Researcher: What is the starting design, and how does it sit? The target is a DUF416 family protein from Pseudomonas: MQALERIELYVALKSLDRLAGLQGPRALAVPRFCRDFIDQAWTCLAGGPAPDCEGLEAAIDAVVVDEQDATSAQVISNLYLYAFSDLLLYFEQGEGQSLECVQASIIDLHDYLAAQAFLERAGISDGVVLSPSQEQQIAADPVYARERQLLETDRLHAQQLGNWQVVITMR

The binder is a nanobody, numbered sequentially along its chain: EVQLVESGGGLVQAGESLRLSCAASGSTSRFPTMGWYRQPPGKQREGVAAIRGGWLISYAESVKGRFAISKANAKNTVYLQMNSLRPEDTAVYYCKVRQGFPDYWGQGTQVTVSS

Modeller: It has no dependable placement on the target. Every structure and effect here is a prediction, with no binding measurements behind it.

Researcher: What does changing the binder's serine 29 to phenylalanine do?

Modeller: The variant ranks lower. With either side chain at this CDR1 position the binding mode is uncertain, so contacts cannot say why.

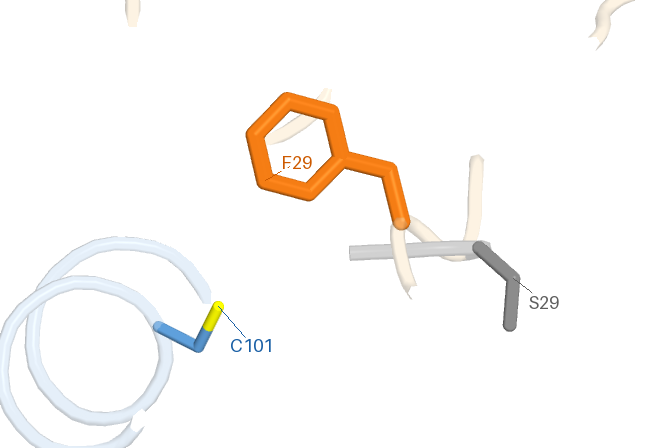
Serine 29 to phenylalanine with target Cys101, showing the old side chain in gray, the new in orange and the target in blue. Only one of the repeated predictions is pictured each time, with dashes for its possible hydrogen bonds; the text follows the consensus of the predictions, so the two can differ.

Researcher: And glycine 54 to phenylalanine with glycine 100 to arginine?

Modeller: This also ranks below the start. Enlarging these glycines, in CDR2 and CDR3, leaves the placement unresolved.

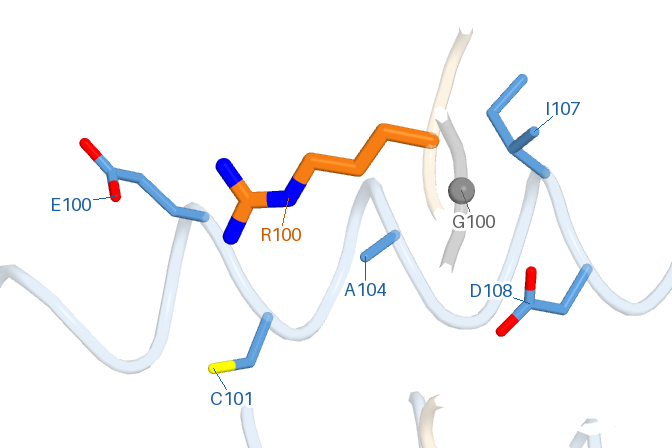
Glycine 100 to arginine, with target Ala104, Ile107 and Asp108.

Researcher: What about proline 32 to glycine with glutamine 99 to arginine?

Modeller: Predicted affinity is far higher, and this becomes the template, the design that further changes build on. A defined pose appears. In CDR3, Arg99 forms salt bridges with target Asp86 and Asp108, hydrogen-bonds to Ser105 and lies against Ala104. In CDR1, the Gly32 backbone hydrogen-bonds to Asp108. Arginine plausibly suits this acidic helical surface, and removing proline frees a backbone NH, but neither change can take sole credit.

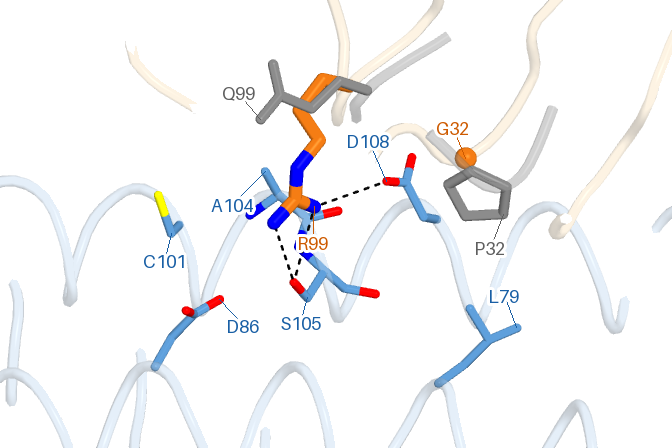
Glutamine 99 to arginine and proline 32 to glycine, with target Asp86, Ser105 and Asp108.

Researcher: Next, arginine 52 to tyrosine with isoleucine 57 to glutamine?

Modeller: The pair is predicted to weaken binding greatly, and the pose becomes uncertain. In the template's CDR2, Arg52 pairs with target Asp111 and Glu135 and rests on Ala115, while Ile57 only grazes Gly127. Losing those salt bridges seems the likelier cause.

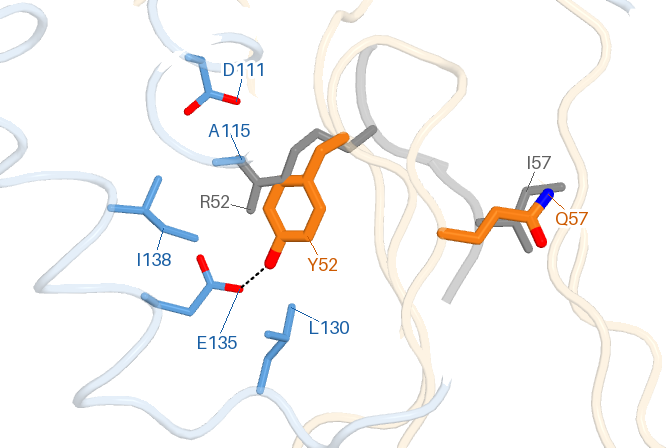
Arginine 52 to tyrosine and isoleucine 57 to glutamine, with target Asp111, Ala115 and Glu135.

Researcher: How does serine 58 to asparagine fare?

Modeller: It ranks lower. Ser58 in CDR2 lies along the target loop at Gly127, Val128 and Val129. Asparagine gains a hydrogen bond to the Val128 backbone but loses touch with Val129, and the binder's Tyr59 loses its backbone bond to Gly127. The larger side chain may disturb the pairing of the backbones.

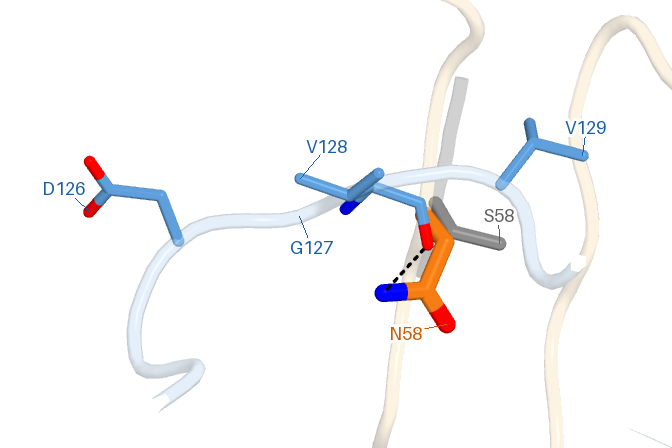
Serine 58 to asparagine, with target Gly127, Val128 and Val129.

Researcher: Suppose we change arginine 30 to serine and glycine 32 to arginine?

Modeller: Predicted affinity is much lower. Arg30 rests against target Tyr82, whereas serine makes no lasting contact. Arg32 reaches Leu79, Tyr82 and Asp108 but lacks glycine's backbone hydrogen bond, and the binder's Arg99 loses its salt bridge to Asp108. The new arginine may crowd that site, though either change could be responsible.

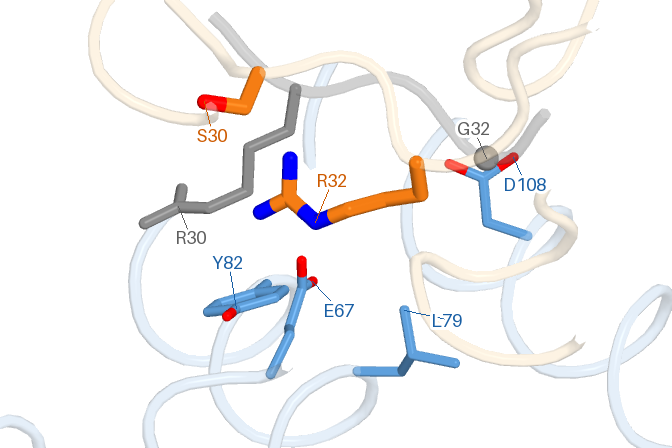
Glycine 32 to arginine and arginine 30 to serine, with target Leu79, Tyr82 and Asp108.

Researcher: And arginine 52 to histidine?

Modeller: That ranks far lower, with no reliable pose. Histidine is shorter and mostly neutral, so it probably cannot replace arginine between target Asp111 and Glu135.

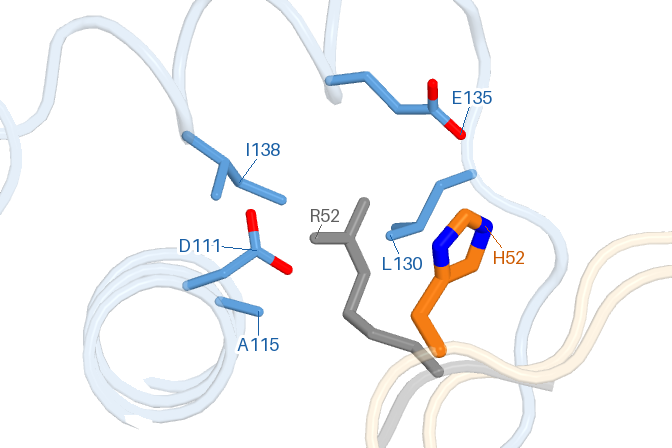
Arginine 52 to histidine, with target Asp111 and Glu135.

Researcher: What of serine 27 to proline with arginine 98 to tyrosine?

Modeller: The variant falls far down the ranking. Position 27 in CDR1 brushes target Cys101 either way. In CDR3, Arg98's salt bridge to Asp111 gives way to a faint tyrosine contact with Asp108. The binder shifts: Arg99 loses its bonds to target Asp86 and Ser105, and Tyr59 its backbone bond to Val129. Arg98 may help hold the pose, although proline could contribute to the shift.

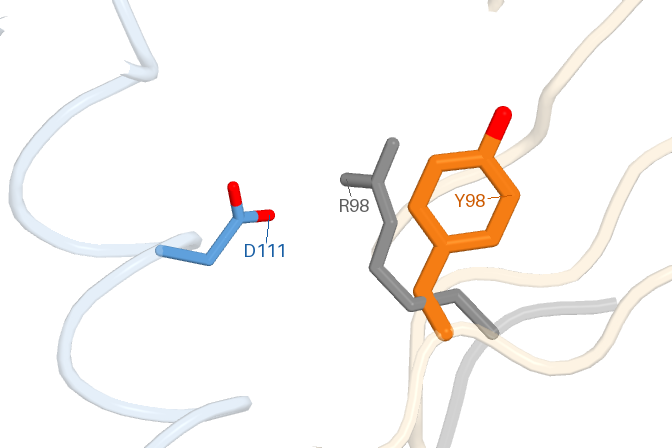
Arginine 98 to tyrosine, with target Asp111.

Researcher: Then serine 27 to aspartate with glycine 100 to serine?

Modeller: Predicted affinity drops sharply, and the placement is no longer clear. The template's Gly100 hydrogen-bonds through its backbone to target Asp108, while Ser27 is peripheral. That points toward position 100, but this pair cannot establish it.

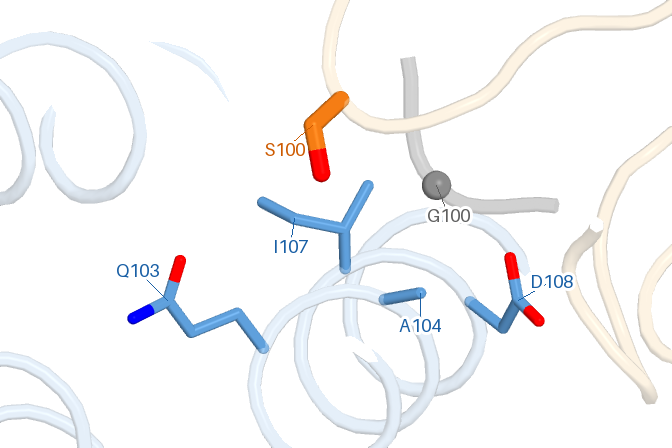
Glycine 100 to serine, with target Ala104, Ile107 and Asp108.

Researcher: How about arginine 30 to lysine with tyrosine 59 to phenylalanine?

Modeller: Together they rank much lower. Lys30 still lies against target Tyr82. Phe59 keeps tyrosine's backbone hydrogen bond to Val129 but loses the one to Gly127. So small a difference in contacts does not fully explain the drop.

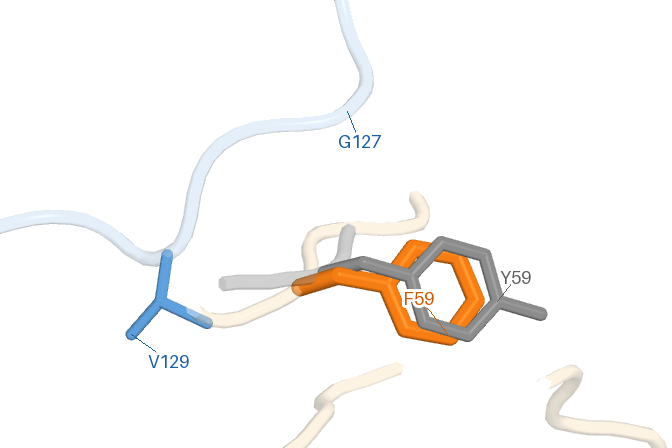
Tyrosine 59 to phenylalanine, with target Gly127 and Val129.

Researcher: What does glycine 100 to serine do alone?

Modeller: It is predicted to weaken binding severely, again leaving no clear pose, so this change suffices without aspartate 27. Glycine may allow a close approach or a backbone turn needed for the bond to target Asp108.

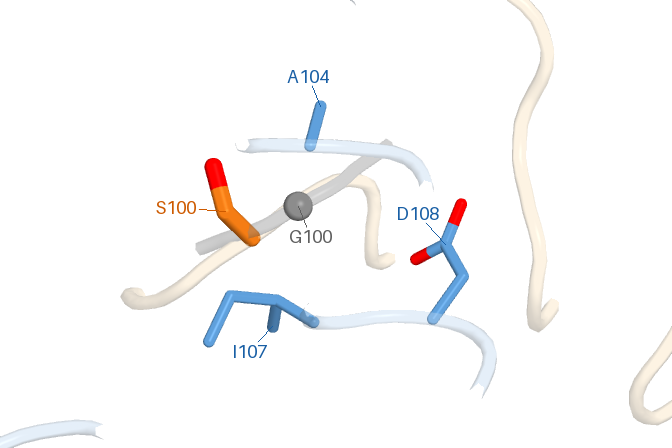
Glycine 100 to serine, with target Ile107 and Asp108.

Researcher: And arginine 52 to isoleucine?

Modeller: It ranks far below the template, and the binder has no settled position. Isoleucine could in principle pack against target Ala115, but offers no charge to Asp111 or Glu135.

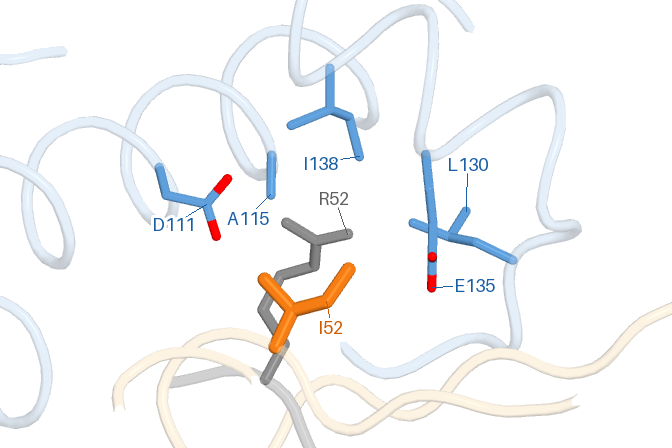
Arginine 52 to isoleucine, with target Asp111, Ala115 and Glu135.

Researcher: Or arginine 52 to phenylalanine?

Modeller: Predicted affinity is again far lower, with the pose unresolved. Like tyrosine, histidine and isoleucine, phenylalanine lacks a long, positively charged side chain, which the target's two carboxylates appear to need.

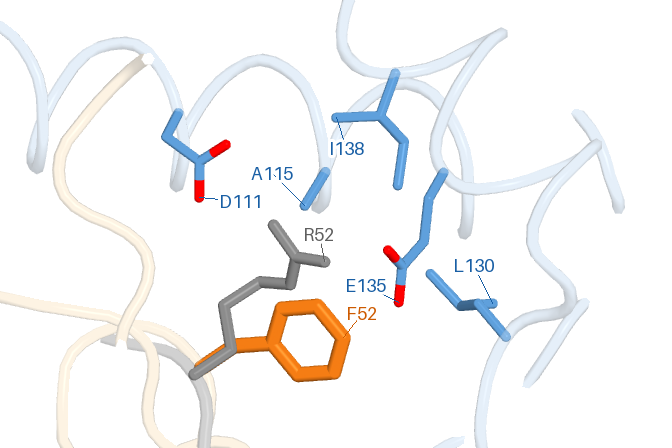
Arginine 52 to phenylalanine, with target Asp111 and Glu135.

Researcher: What happens with leucine 56 to methionine?

Modeller: This ranks higher and becomes the template. Leu56 in CDR2 packs against target Tyr112; methionine keeps that contact and also reaches Leu119. Its longer, flexible side chain probably covers more of this hydrophobic stretch of helix.

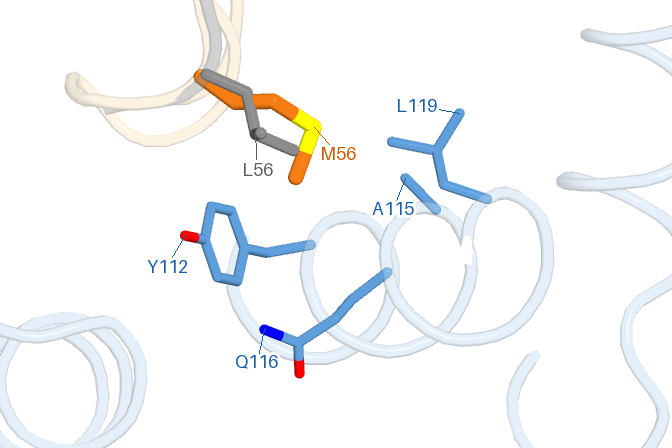
Leucine 56 to methionine, with target Tyr112 and Leu119.

Researcher: And tyrosine 59 to leucine with phenylalanine 101 to arginine?

Modeller: The variant ranks much lower. Leu59 only skims the target loop, losing both backbone bonds. Phe101 in CDR3 nestles against target Ile107, Arg148 and Leu151, whereas arginine merely grazes Ile107, Asp111, Ala139 and Tyr144. The binder's Ser58 gains a bond to the Val128 backbone, but its Trp55 loses hold of Ala70 and Ser72. A positive charge may suit Phe101's largely nonpolar site poorly, though the two effects cannot be separated.

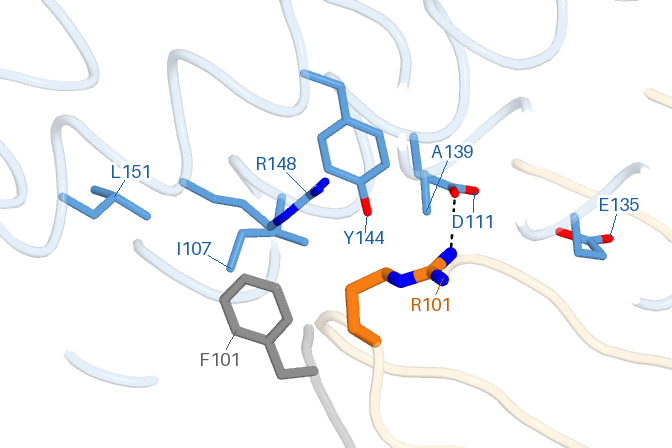
Phenylalanine 101 to arginine, with target Ile107, Arg148 and Leu151.

Researcher: What about threonine 33 to isoleucine with tryptophan 55 to valine?

Modeller: They are predicted to strengthen binding, and both enter the template. Position 33 in CDR1 has only marginal contact with target Asp111, before and after. In CDR2, Trp55 hydrogen-bonds to the Ala70 backbone and packs against Ser72 and Val75; valine keeps Val75 and meets Glu67 and Tyr112 instead. The smaller side chain may fit more snugly, but isoleucine could also help.

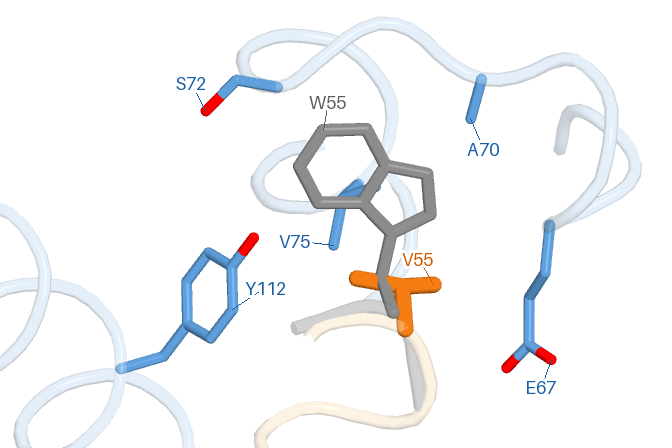
Tryptophan 55 to valine, with target Glu67, Val75 and Tyr112.

Researcher: And phenylalanine 31 to valine with glycine 100 to arginine?

Modeller: Predicted affinity is far lower, and no reliable pose remains. Phe31 in CDR1 only brushes target Asp108, whereas Gly100 hydrogen-bonds to it. Given the serine result, losing glycine is the likelier cause, despite arginine's complementary charge.

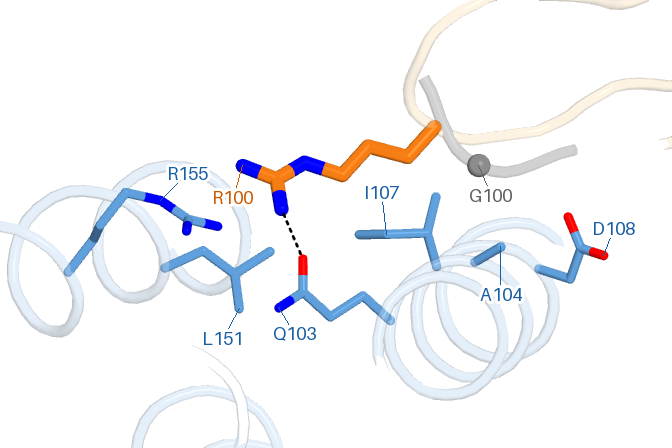
Glycine 100 to arginine, with target Ala104, Ile107 and Asp108.

Researcher: Which design is best overall?

Modeller: The template carrying Gly32, Ile33, Val55, Met56 and Arg99. It ranks far above the start, and its predicted interface is confident: EVQLVESGGGLVQAGESLRLSCAASGSTSRFGIMGWYRQPPGKQREGVAAIRGGVMISYAESVKGRFAISKANAKNTVYLQMNSLRPEDTAVYYCKVRRGFPDYWGQGTQVTVSS

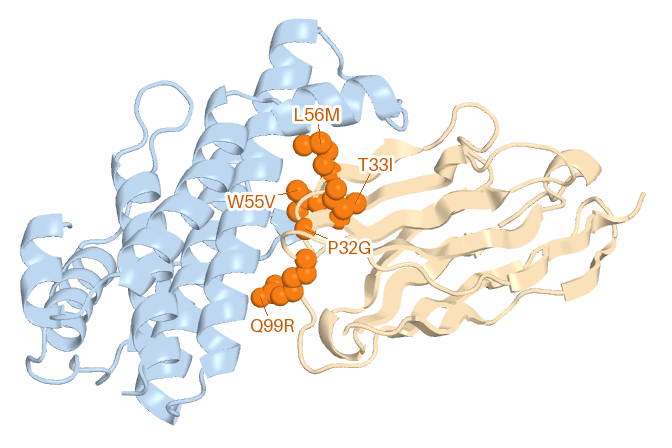
The final complex, with the target pale blue, the binder pale orange and side chains that differ from the start as orange spheres.

Researcher: So what does this target want from a binder?

Modeller: The predictions favor positive charges facing its acidic helices: binder Arg52 at target Asp111 and Glu135, Arg98 at Asp111, and Arg99 at Asp86. Framework Lys71 also pairs with target Glu67, while framework Glu61 sits near the like-charged Asp126, an untested mismatch. They favor glycines at binder positions 32 and 100, whose backbones bond to Asp108.

Around that core, they favor nonpolar packing by Val55 and Met56 against the target's Val75, Tyr112 and Leu119, and by Phe101 against Ile107 and Arg148. Binder Arg30 rests on Tyr82, and Ser58 and Tyr59 follow the target loop from Gly127 to Val129. The clearest things to avoid are removing the charge at 52, adding a side chain at 100 and disturbing that loop pairing. An extra hydrogen bond or arginine is no predicted gain when it comes at the expense of these contacts.